Scientist: The target is a DUF4625 domain-containing protein: MKKTSFLLLAIAAFLSITSCKSCKDDLYPLELQNFDVRWFDDDNSGTQTAGDALTFGVQINSTDPDSDSQYVTEWEFTYYVNNSFGGLLRGDDHIQTNSLYFDADVAIGNLALPGPGILQQGDVVEFRLWARDNHGTELEHTHRFVIEE

The starting minibinder is: RSILRELKENFERFRALVRAEMPGADEDVLREGFEYAVRATGMLDEPKSDAEIRELIRAAVREFVERNR

Colleague: Every structure and binding outcome here is a computed prediction, not a measurement.

Scientist: After I3E, does the binder hold the target more or less avidly?

Colleague: Far less avidly, the prediction suggests. Binder I3, in the first helix, rests against target strand residues T78 and F85, while its backbone hydrogen-bonds to target E76. With glutamate, no reliable binding mode emerges, probably because a charge suits that nonpolar contact poorly.

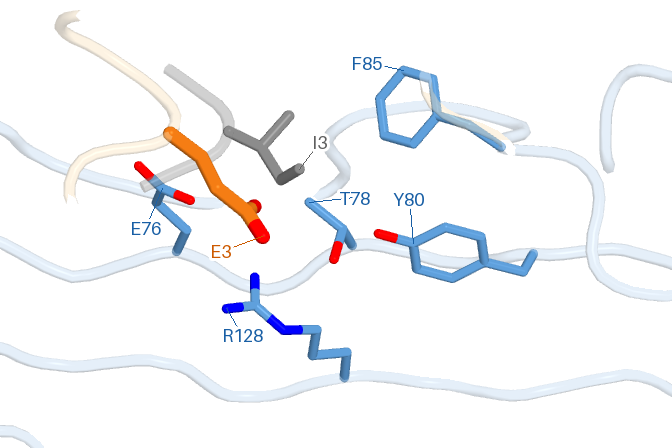
I3E is overlaid on the earlier pose, with the old side chain gray, the new one orange, and target residues including E76, T78 and F85 blue. Here and below, any dashes link polar atoms that lie close in one sampled model; the discussion ignores those that don't recur across predictions.

Scientist: Is the K8R candidate predicted to bind less well than the start?

Colleague: No, much better binding is predicted, and this candidate becomes the working design. Both side chains form a salt bridge with target D93, but binder L4 now nestles against target L88, G91 and D92, while binder R1 loses its backbone hydrogen bond to target R128. Arginine's longer reach may let the helix settle better.

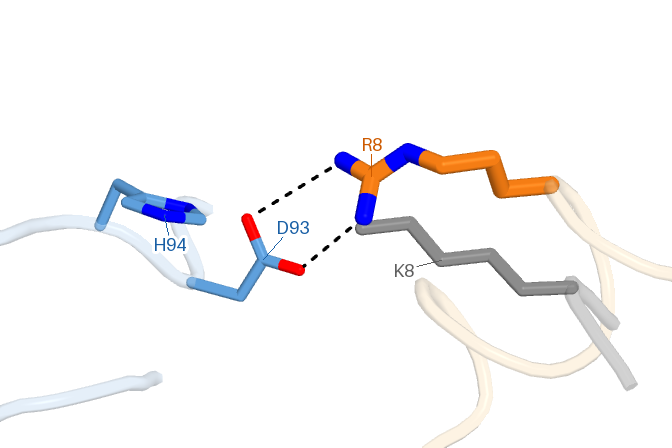
K8R is shown with target D93 and H94.

Scientist: Good or bad for binding: R19L, A20E, E35L and V61A together?

Colleague: Very bad, by prediction, with no convincing complex. None of these helical positions had a steady contact with the target, so the contacts don't explain it.

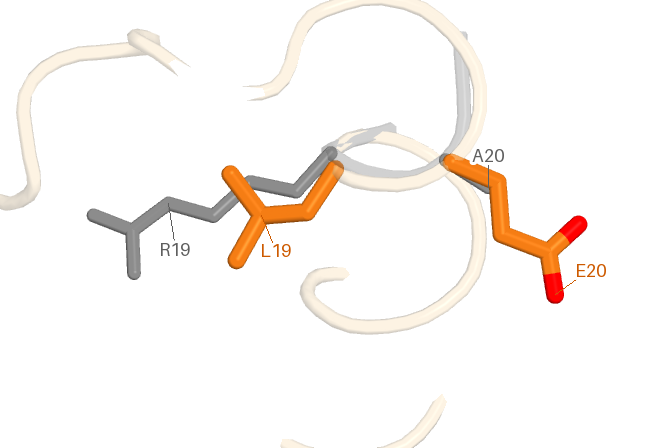
R19L and A20E are shown, with no target residue close enough to draw.

Scientist: Would R5K be a gain or a loss?

Colleague: Neither, as modelled, so R5 stays. Lysine keeps the first helix's salt bridge to target E74, touches target D93 and avoids arginine's close approach to the positive target R132. Either positive side chain seems to serve.

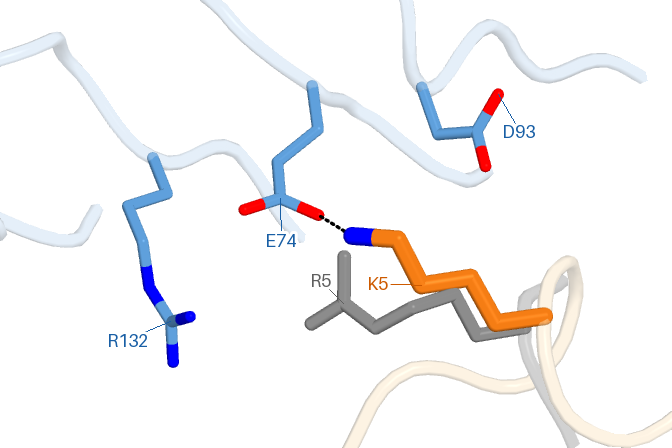
R5K is shown with target E74, D93 and R132.

Scientist: After L4M, R5I, R8N and A40F, is binding more or less avid?

Colleague: Far less avid in the prediction, which cannot place the binder reliably. The charges pairing with target E74 and D93 disappear, the well-packed binder L4 is replaced, and a ring arrives near target P114. No single mutation can be blamed.

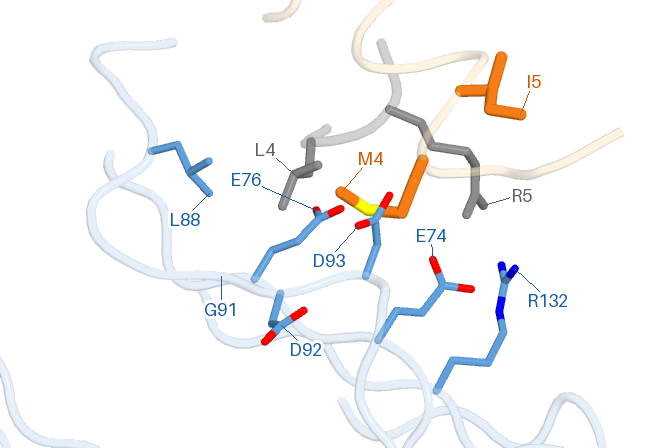
L4M and R5I are overlaid on the earlier pose, near target E74, E76, L88 and D93.

Scientist: Should we expect R1Y to bind less well than the working design?

Colleague: Yes, much weaker binding is expected. The binder's terminal arginine only grazes target E76 and W130, whereas tyrosine makes a backbone hydrogen bond to target R128. Those contacts hardly explain the drop, though losing a positive charge near E76 might matter.

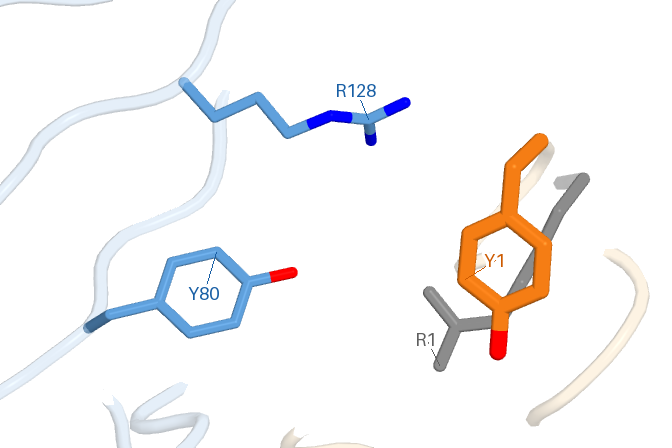
R1Y is shown with target Y80 and R128.

Scientist: Is R39N good or bad for binding?

Colleague: Very bad, as computed. From the second helix, binder R39 hydrogen-bonds to the backbone of target G86 and lies against G86 and A112. Asparagine, presumably too short, makes no lasting contact. Binder R1 regains its bond to target R128, but binder L4 loses target G91 and D92, and binder L7 loses target L88.

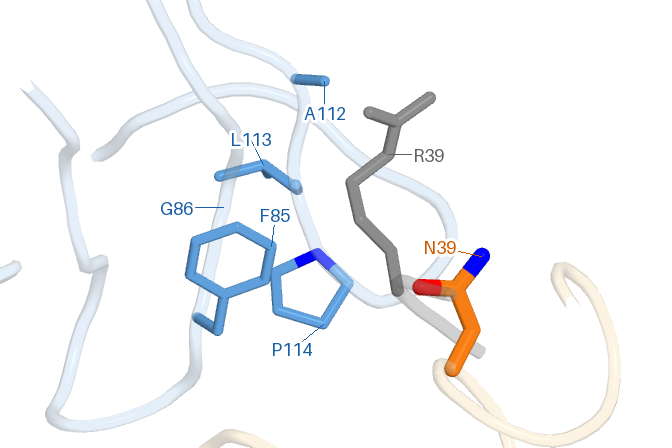
R39N is shown with target F85, G86, A112 and P114.

Scientist: Would G33A be a gain or a loss?

Colleague: A predicted gain, and it joins K8R in the working design. Neither residue steadily touches the target. Alanine generally favors helices more than glycine does, so it may stabilize the second helix.

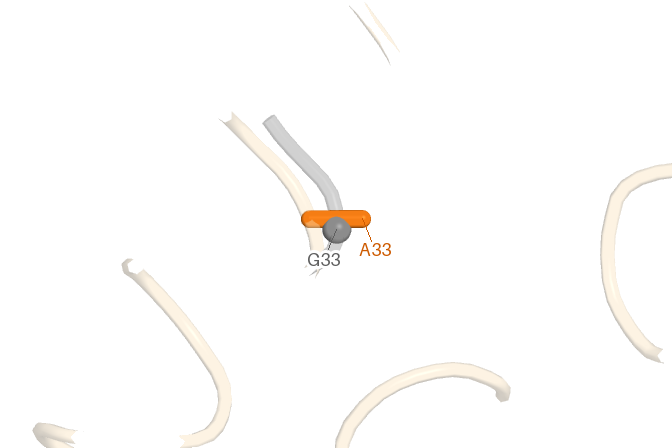
G33A is shown, with no target residue near enough to include.

Scientist: With A16P, Y36F, I53L and R67N, does the binder bind more or less avidly?

Colleague: More avidly, according to the prediction, and all four are carried forward. They span the three helices, and none of the new residues keeps contact with the target; binder R67 had only brushed target P116. The contacts offer no explanation, and the credit belongs to the set.

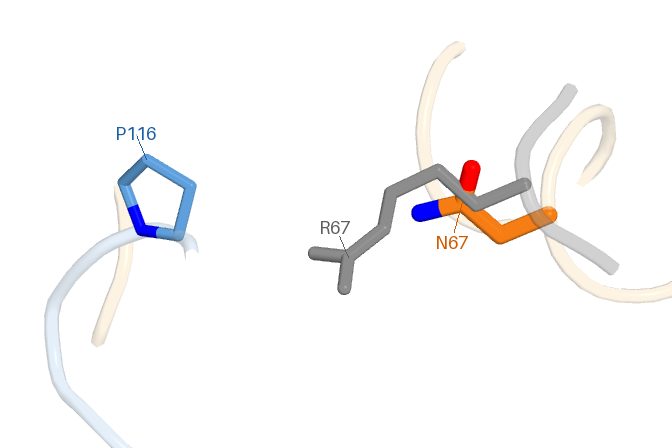
R67N is shown with target P116.

Scientist: Is poorer binding expected from D45V?

Colleague: Yes, far poorer binding is expected. Binder D45, in a loop, sits against target S84 and hydrogen-bonds to the backbone of target F85. Valine's side chain cannot make that bond and meets target Y80 instead. Binder R1 and R39 gain backbone hydrogen bonds, but binder L4 loses target G91, D92 and D93. Aspartate may help align the whole interface.

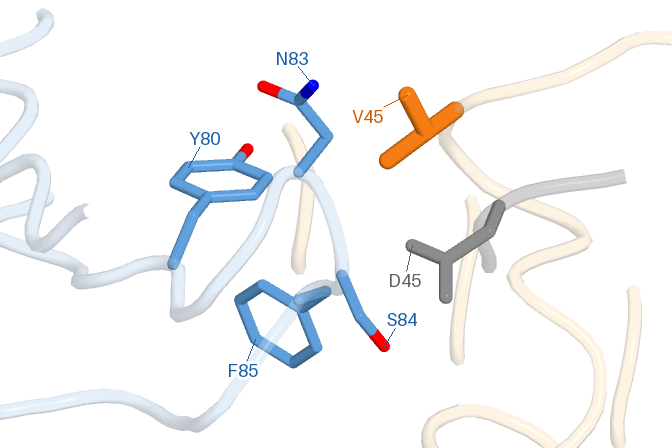
D45V is shown with target Y80, N83, S84 and F85.

Scientist: Good or bad for binding: I3N?

Colleague: Predicted to be very bad. Asparagine keeps the backbone bond to target E76, adds another hydrogen bond to it and still touches target F85, but loses target T78. As with glutamate, a polar group seems a poor substitute for isoleucine's hydrophobic packing.

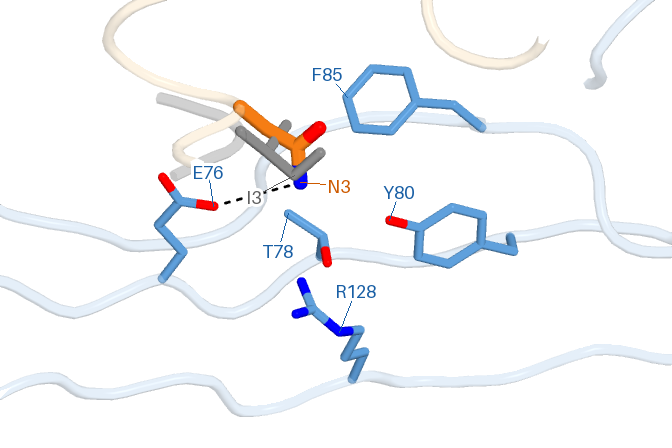
I3N is shown with target E76, T78 and F85.

Scientist: Would R5F, R8A, A40K and D45F together be a gain or a loss?

Colleague: A large computed loss, leaving no dependable binding mode. This candidate removes the salt bridges to target E74 and D93, replaces the aspartate bonded to target F85, and puts lysine near target P114. The lost polar contacts plausibly matter, but their effects can't be separated.

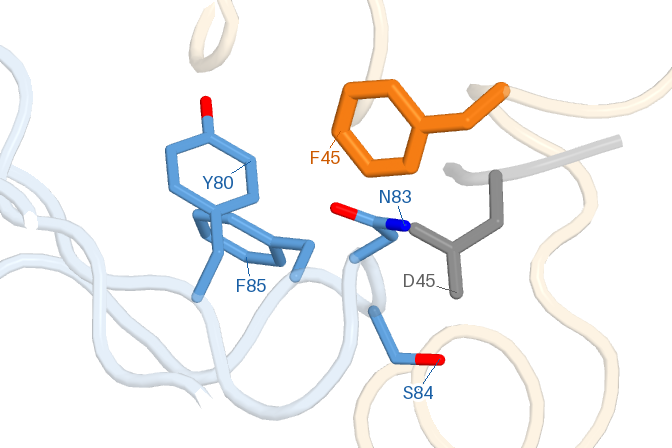
D45F is shown with target Y80, N83, S84 and F85.

Scientist: After L7I, is binding more or less avid?

Colleague: Much less avid, as modelled. Binder L7, in the first helix, spans target F85 and L88. Isoleucine reaches only F85, and binder L4 loses target G91 and D92. Both side chains are hydrophobic, so shape probably matters: isoleucine branches closer to the backbone.

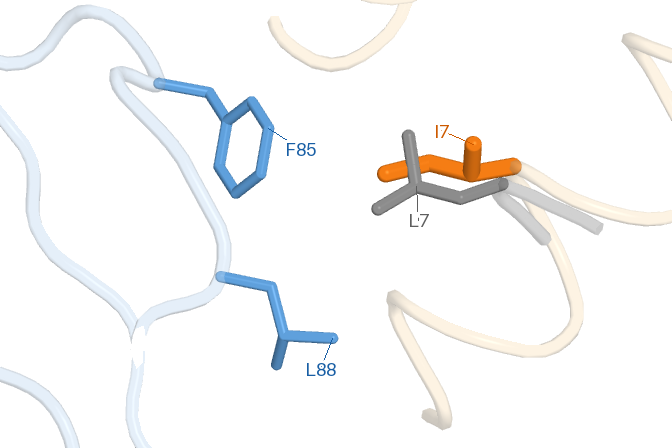
L7I is shown with target F85 and L88.

Scientist: Would you expect the L4N candidate to bind less well?

Colleague: Yes, weaker binding is predicted. Binder L4 fits against target E76, L88, G91, D92 and D93. Asparagine retains the backbone bond to E76 but, of that packing, only L88. It hydrogen-bonds to D93, and binder D45 bonds to target S84, yet these apparently fail to replace leucine's broader fit.

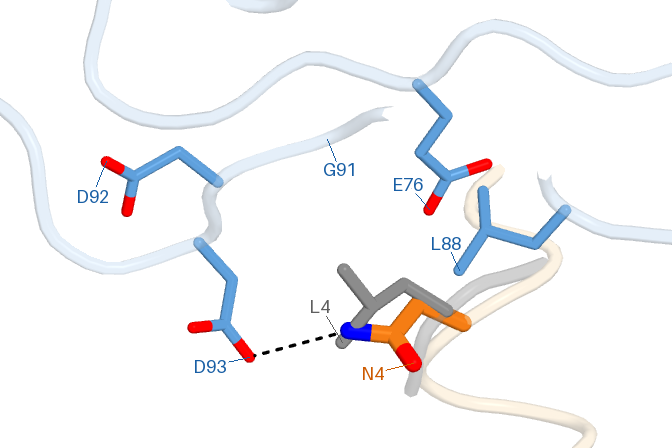
L4N is shown with target E76, L88, G91, D92 and D93.

Scientist: Is R8I good or bad for binding?

Colleague: Very bad, the prediction says. The salt bridge to target D93 gives way to a glancing contact, and binder L4 loses target G91. Taken with the lysine comparison, this suggests that both charge and reach count here.

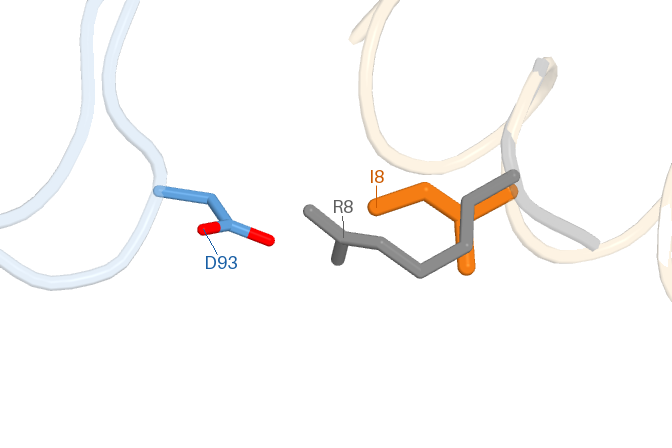
R8I is shown with target D93.

Scientist: Would I3N, R5H, R8Y and R39V be a gain or a loss?

Colleague: A large predicted loss, with the binder's placement left uncertain. This replaces the isoleucine on target T78 and F85, and the arginines engaging target E74, D93 and G86. I3N fares very poorly alone, but each mutation's share here is unknown.

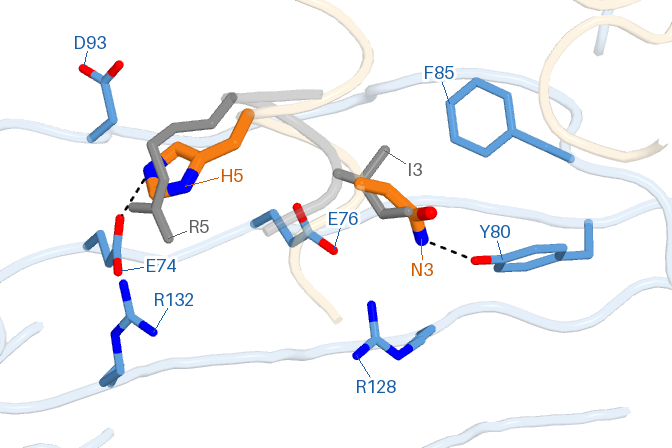
I3N and R5H are overlaid on the earlier pose, near target E74, E76, F85 and R132.

Scientist: Which design is best overall?

Colleague: The one carrying K8R, A16P, G33A, Y36F, I53L and R67N. Its interface is confidently modelled, and it is predicted to bind far better than the start: RSILRELRENFERFRPLVRAEMPGADEDVLREAFEFAVRATGMLDEPKSDAELRELIRAAVREFVENNR

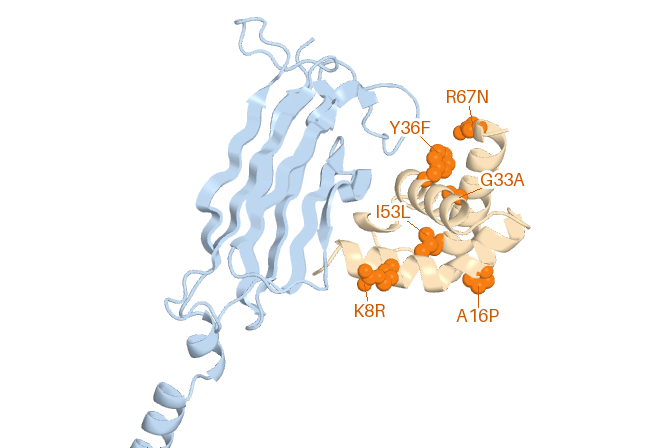
The final complex shows the target in pale blue and the binder in pale orange, with side chains that differ from the start as orange spheres.

Scientist: What does this target want from a binder?

Colleague: The predictions favor well-fitted hydrophobic side chains along the first helix: binder I3 on target T78 and F85, binder L4 on target L88 and G91 to D93, and binder L7 across target F85 and L88. Binder V38 and L44 also cover target F85.

Around that patch, they favor specific polar partners. Binder S2 and the backbone of I3 and L4 hydrogen-bond to target E76. Arginine or lysine at binder position 5 pairs with target E74, and arginine is preferred at position 8 for target D93. Binder R39 and D45 hold the target backbone at G86 and F85, respectively. Away from the interface, binder A33 is favored over glycine.

They disfavor polar residues at binder positions 3 and 4, isoleucine at 7 or 8, tyrosine at 1, the shorter asparagine at 39 and valine at 45. In these candidates, new hydrogen bonds do not make up for lost packing.